Student: How does a binder grip a site that mixes greasy side chains with backbone groups needing hydrogen bonds? The target is a LysM domain-containing protein from a Verrucomicrobiota bacterium.

Target sequence: MLAKIARKLKTTPELIMRMNNMSGTMLRIGDHLLVSHPDFSMIVQRKANSVVLLNHGAFFKQYHVLEAKLPGKQPAKISAKVAETMAWKDGKRVGVGSKEYLSSTRWIRLAGASGYTLYSVPDSAHPNLDQPPPPTGLGLAASDLEELSSLVKNGLAVTITD

Starting nanobody: QVQLVESGGGLVQAGGSLRLSCAASGSTVSTNSTGWYRQAPGKQRELVATIYAFDIIEYADSVKGRFTISRDNAKNTVYLQMNSLKPEDTAVYYCRHIESVGGGYLDYWGQGTQVTVSS

In silico complex, binder last:
């Protein structure tokens, strides 16, 4: 649907979304409003080994969990929030403004679910282990966490389920 | 083309019940967001209840414990069971459906169905 609209406008779906985020304006597409302000929420599915992003409650993207080291007995459902995104390089935390940031690996820490840190697993795009994994957490591909960290904000709602 | 067909509105006495239906075609309710908003005369449209992908549900505080939203994926239909109705629930109820597309989403609204709760 958006891909067809982007093709008619000689642009990309990503650019349409970026322009609306920057300007804060709503786009009209045909007889329907494209609301371009993303409102992401996250679902961690423990049994499916999956992290899902929803946009306004609708499926947006799924990321695979490559490794999981979870605490013992867990509630069926945990309500959490993104606490912060972290960037690591050569065993050290680095800031957004540093030269090292662009090549850094990203982790996502959750509030309300301390055993569920999303940590990076090296992949072909990010081959180095910049930080040893935490004792508990969920390992995702480093490239997936780079993308996730660019989409999520502190306070983003996270639901952890089976 | 996405179409939303609302039904189940009407006149009911206070304390009574109604069940609203929103049947969707051209878009799937199981992976998208579908819910209900209402607008009373002279007031702004407000959220009543919505069911998101993966059965994440949100209710307005004013309806918690009285209204139940549910989804039948086989019929591609979302229901709002409204119990213990009050005159304050009198409004036009609109089905809203949000479809995820590429880098964004599309927003669809039904034409509305009147709910009138008499004292």
């Amino acid at each position: 649907m958006l891909a067809k609209i982007a093709r008619k406008l000689k642009t990309t779906p990503e650019l349409i979304m970026r322009m609306n985020n920057m300007s804060g304006t709503m786009l009209r597409i045909g007889d329907h409003l494209l609301v371009s302000h993303p409102d992401f929420s996250m679902i961690v599915q423990r049994k499916a080994n999956s992290v899902v992003l929803l946009n306004h409650g609708a499926f947006f993207k799924q990321y695979h969990v490559l490794e999981a080291k979870l605490p013992g007995k867990q509630p069926a459902k945990i309500s959490a929030k993104v606490a912060e995104t972290m960037a690591w390089k050569d065993g050290k935390r680095v800031g957004v403004g540093s030269k090292e940031y662009l090549s850094s690996t990203r982790w996502i820490r959750l509030a309300g679910a301390s055993g569920y840190t999303l940590y990076s697993v090296p992949d072909s795009a990010h081959p180095n282990l910049d930080q040893p994994p935490p004792p508990t957490g969920l390992g995702l591909a480093a490239s997936d966490l780079e993308e996730l960290s660019s989409l999520v904000k502190n306070g983003l709602a996270v639901t952890i389920t089976d | 083309q996405v179409q939303l067909v609302e039904s189940g509105g009407g006149l009911v006495q206070a304390g009574g019940s109604l069940r609203l239906s929103c049947a969707a075609s051209g878009s799937t309710v199981s992976t998208n967001s579908t819910g209900w908003y209402r607008q009373a005369p002279g007031k702004q449209r407000e959220l009543v209840a919505t069911i998101y992908a993966f059965d994440i549900i949100e209710y307005a505080d004013s309806v918690k414990g009285r209204f139940t939203i549910s989804r039948d994926n086989a019929k591609n239909t979302v229901y709002l069971q409204m119990n213990s109705l009050k005159p304050e629930d009198t409004a036009v109820y609109y089905c809203r459906h949000i479809e995820s597309v590429g880098g964004g989403y599309l927003d669809y609204w039904g034409q509305g169905t009147q709910v009138t709760v008499s004292s």

Tutor: It has to pair the polar groups while covering the nonpolar ones. All structures and binding effects here are computed, with no experimental test. Numbering runs sequentially along each chain, without an antibody scheme. Each step alters the template, the best binder so far.

Student: First come S33Y and G102D. In CDR1, S33 rests against target G57; in CDR3, G102 grazes target F60. Is the prediction gain, loss or neutral?

Tutor: A large loss, with no reliable pose. Tyrosine may crowd the target backbone, but either replacement could be responsible.

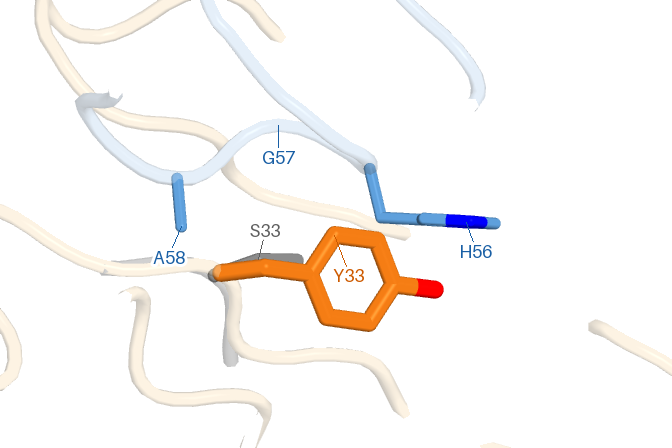
S33Y is shown near target H56, G57 and A58, with the old side chain gray, the new orange and the target blue. Throughout, dashed lines are the polar contacts of just the one model drawn; the text goes by what most predictions agree on, which may be fewer bonds.

Student: Y52, in CDR2, also touches target G57. Can Y52F be regarded as beneficial?

Tutor: No, it is predicted to be inconsequential, so the template stays. Phenylalanine keeps the contact, suggesting that the hydroxyl contributes little.

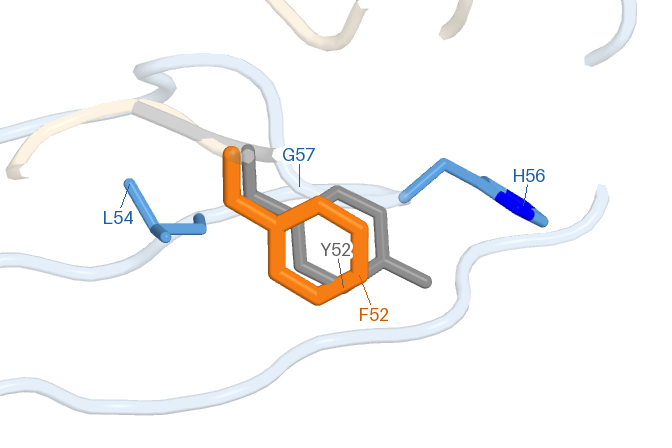
Y52F is shown beside target L54, H56 and G57.

Student: Suppose the template acquires S33K, beside target G57, and Y105D, where the CDR3 tyrosine covers target V35 and H56. Which way would binding move?

Tutor: Sharply downward, in the prediction, and no convincing complex forms. Burying either new charge could be costly.

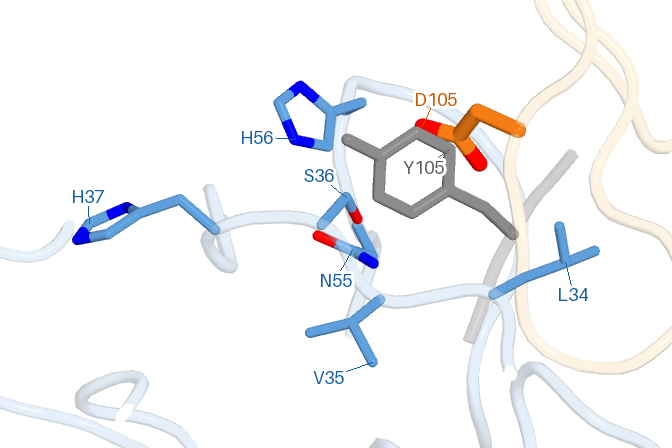
Y105D is shown near target V35, S36 and H56.

Student: Y105T alone replaces that ring against target V35 and H56. Gain, loss or neutral?

Tutor: A predicted gain, and it becomes the template. T105 makes a backbone-to-backbone hydrogen bond with target V35, and binder L106 reaches target H32. A smaller, uncharged residue may let the backbones approach.

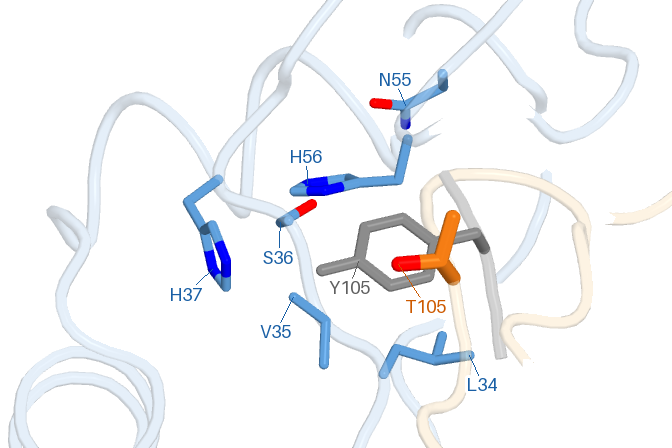
Y105T is shown near target V35, S36 and H56.

Student: Is S33A with D107Y beneficial? The serine meets target G57, while D107, in CDR3, only brushes target H32.

Tutor: No, it is modelled as strongly detrimental, without a dependable pose. The lost hydroxyl could matter, as could the new ring.

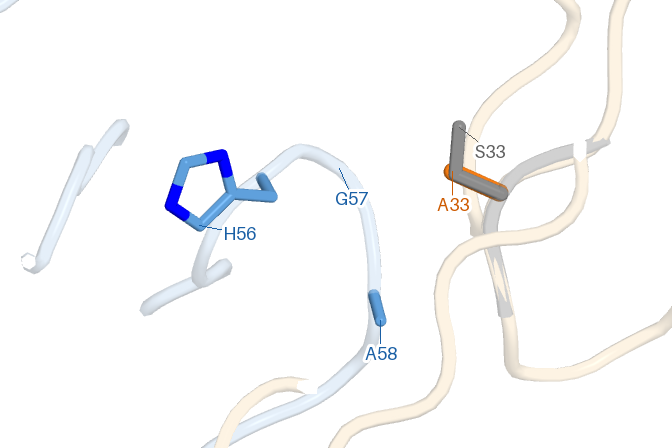
S33A is shown beside target H56, G57 and A58.

Student: Where would binding go with just S33L at that contact with target G57?

Tutor: Far downward, the prediction says, again with no trustworthy pose. This step isolates position 33: branched, nonpolar leucine probably fits poorly where serine sits close to the target backbone.

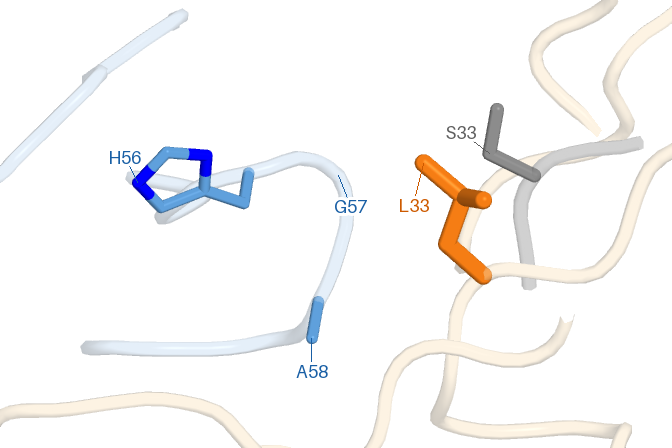
S33L is shown beside target H56, G57 and A58.

Student: G103, in CDR3, skims target M19, S23 and S36. How would you label G103F?

Tutor: A computed gain, carried forward. F103 lies against target F60, and its backbone hydrogen-bonds to target N55. Binder D107 gains a backbone bond with target L33, while binder L106 leaves target H32 and L33. The ring plausibly buries nonpolar surface that glycine cannot cover.

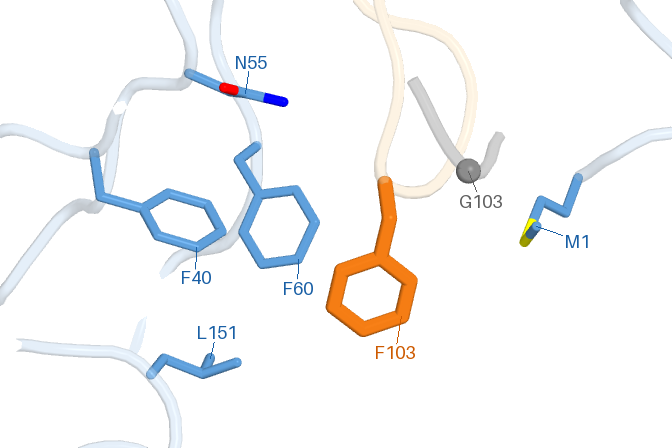
G103F is shown with target F40, N55, F60 and L151.

Student: Do Y52H and G104D together help? Y52 touches target G57, and G104 lightly meets target V35, S36 and N55.

Tutor: Yes, they are predicted to help, and both join the template. H52 keeps target G57, and D104 only grazes target L34, S36 and N55. Binder F103 adds target M19, M22 and F40, although binder T105 and D107 lose their backbone bonds and L106 leaves target L34. The loop seems to settle its ring deeper among hydrophobic residues, but neither replacement can take sole credit.

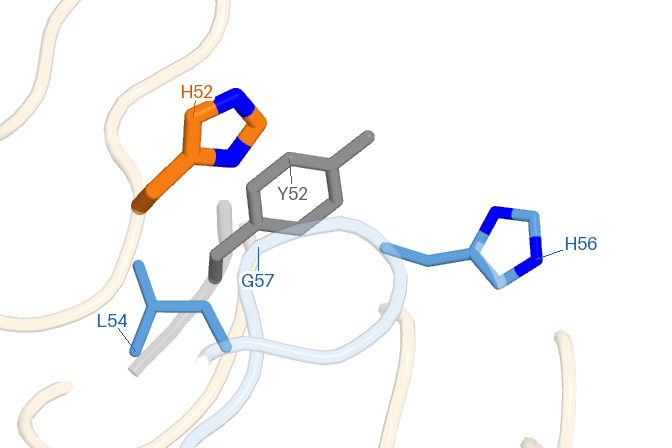
Y52H is shown beside target L54, H56 and G57.

Student: F103 now nestles among target M19, M22, F40, F60 and L151, and T105 touches target H56. Which way would F103L with T105P move binding?

Tutor: Downward, by the estimate. L103 keeps target F40, F60 and the N55 bond, but trades M19, M22 and L151 for L15 and S36. P105 still meets target H56, while binder S100 abandons target A58 and F59 for N55. Leucine may fill the pocket less well, or proline may distort the loop.

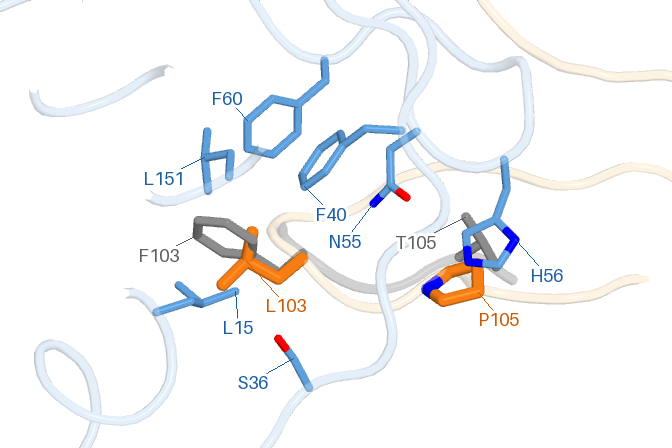
F103L and T105P are shown with target L15, F40, H56 and F60.

Student: Next are I56Y and S100Q. In CDR2, I56 contacts target I43 and T159; in CDR3, S100 touches target A58 and hydrogen-bonds to the F59 backbone. Gain, loss or neutral?

Tutor: A large predicted loss. The pose shifts: Y56 scarcely reaches target T159, Q100 turns to target N55 and F60, and binder F103 loses both methionines. Either larger side chain could be displacing the binder.

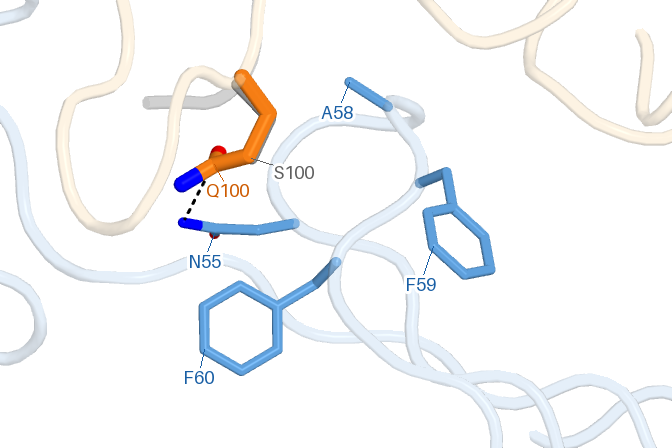
S100Q is shown with target N55, A58, F59 and F60.

Student: Is F103L, in the hydrophobic pocket, beneficial alongside T105Y, at the contact with target H56?

Tutor: No, the pair is computed to be detrimental. L103 leans only on target L15 and F60, though its backbone bonds to S36 and N55. Y105 keeps target H56, and binder S100 loses its bond to target F59. Both leucine variants suggest that the pocket prefers a ring, but neither isolates that replacement.

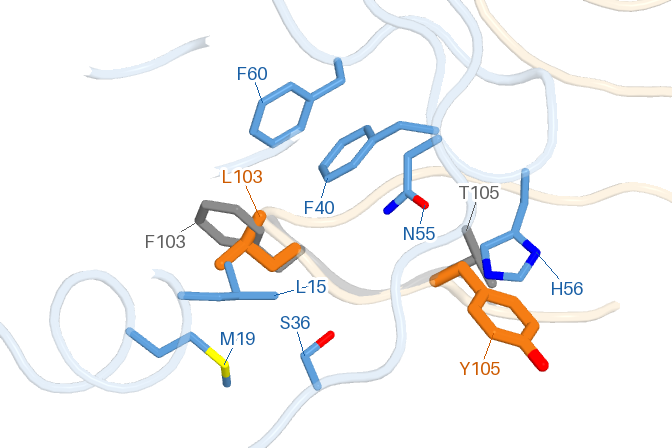
F103L and T105Y are shown with target L15, M19, H56 and F60.

Student: D104 has only glancing contact with target L34, S36 and N55. Where would D104P take binding?

Tutor: Downward, as modelled. P104 still skims target L34 and S36, but binder F103 loses target M22 and L151. Proline's restricted backbone may keep the neighboring ring from seating fully.

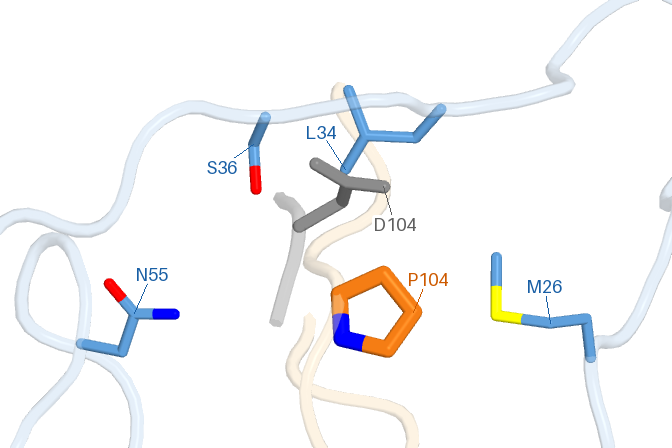
D104P is shown near target L34, S36 and N55.

Student: I98, in CDR3, rests on target H56. What label does I98D get?

Tutor: A heavy predicted loss. D98 hardly reaches target H56 and A58. Binder S100 loses target A58, and binder F103 swaps target M22 for L15. Aspartate probably gives up nonpolar packing while paying to shed water.

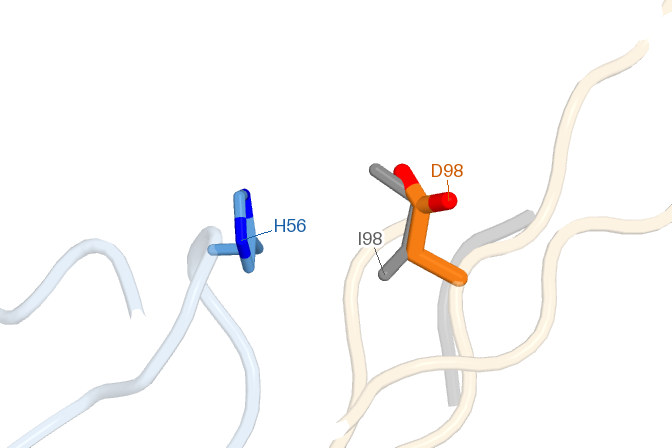
I98D is shown beside target H56.

Student: Can S33A with A53H be called beneficial? S33 touches target G57; A53, in CDR2, contacts target L54 and pairs backbones with G57.

Tutor: No, it is expected to be very detrimental. Those contacts survive, and H53 adds target F59, but binder F54 loses target L54 and F59. Histidine may intrude on its neighbor's space, though S33A could also contribute.

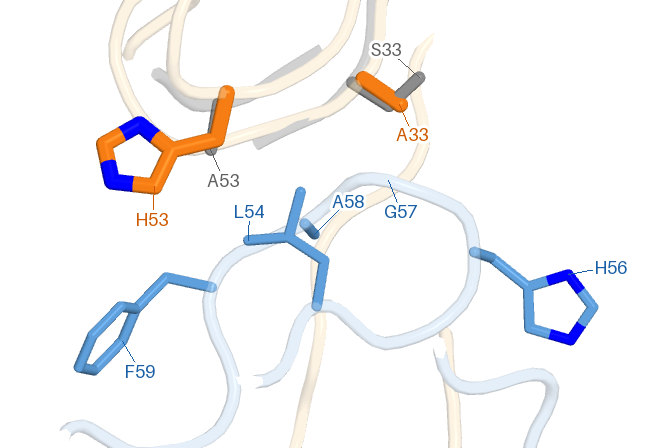
A53H and S33A are shown with target L54, G57 and F59.

Student: Imagine I98V with S100D, where isoleucine meets target H56 and serine holds target A58 and F59. Which direction?

Tutor: Steeply downward in the prediction, with no credible pose. Aspartate normally cannot donate a hydrogen bond as serine can, and valine has less reach than isoleucine; either might matter.

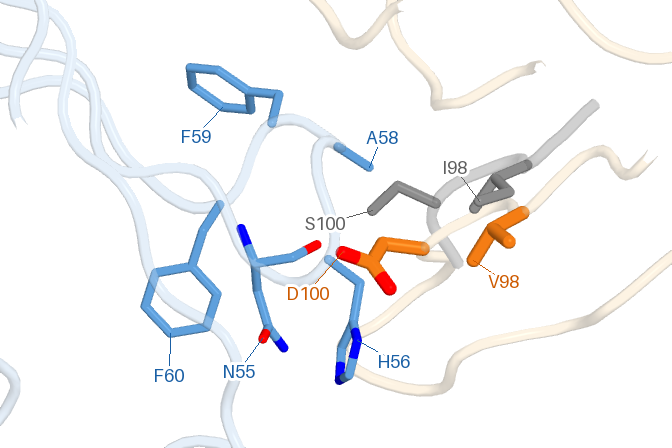
S100D and I98V are shown with target H56, A58 and F59.

Student: What about S33M, against target G57, with D104Y, where aspartate brushes target L34, S36 and N55? Gain, loss or neutral?

Tutor: A predicted loss. M33 keeps target G57, and Y104 spreads over target I5, I16, N20, L34 and S36, but binder F103 loses target M19. The added surface perhaps fails to repay a disturbed pocket or the missing serine.

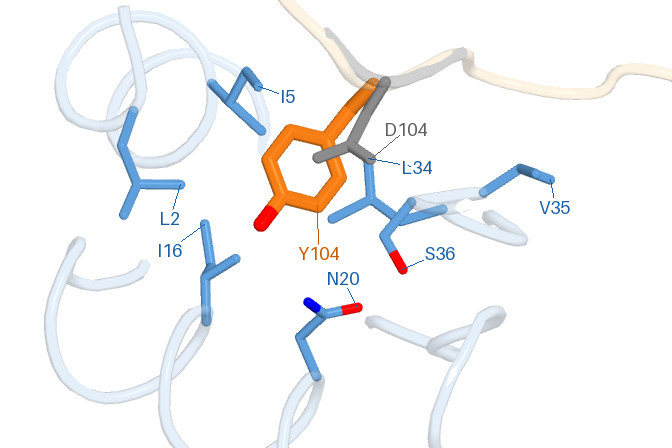
D104Y is shown with target I5, I16, N20, L34 and S36.

Student: Which design comes out best?

Tutor: The template carrying Y52H, G103F, G104D and Y105T, predicted to bind far better than the start.

Its sequence: QVQLVESGGGLVQAGGSLRLSCAASGSTVSTNSTGWYRQAPGKQRELVATIHAFDIIEYADSVKGRFTISRDNAKNTVYLQMNSLKPEDTAVYYCRHIESVGFDTLDYWGQGTQVTVSS

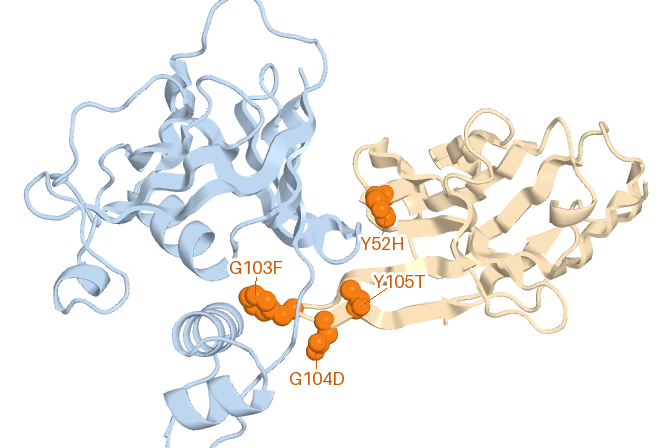
The final complex is shown with the target pale blue, the binder pale orange and the changed side chains as orange spheres.

Student: So what does this target want?

Tutor: The predictions favor hydrogen bonds along target N55 to F59, flanked by two aromatic anchors. The backbones of binder T31, A53 and F103 supply bonds, as does the small, polar S100. Binder F54 covers target I43, Q45, V52, L54 and F59, while binder F103 fills the methionine-lined pocket. Aliphatic I56 and I98 on the binder add packing.

Around these, the favored binder has serine at 33, threonine at 105, and H52 together with D104. The predictions argue against leucine at 33, aspartate at 98 and proline at 104. Paired replacements also caution, less conclusively, against other changes at 33, bulk at 53, 56 or 100, charge at 100, and leucine at 103.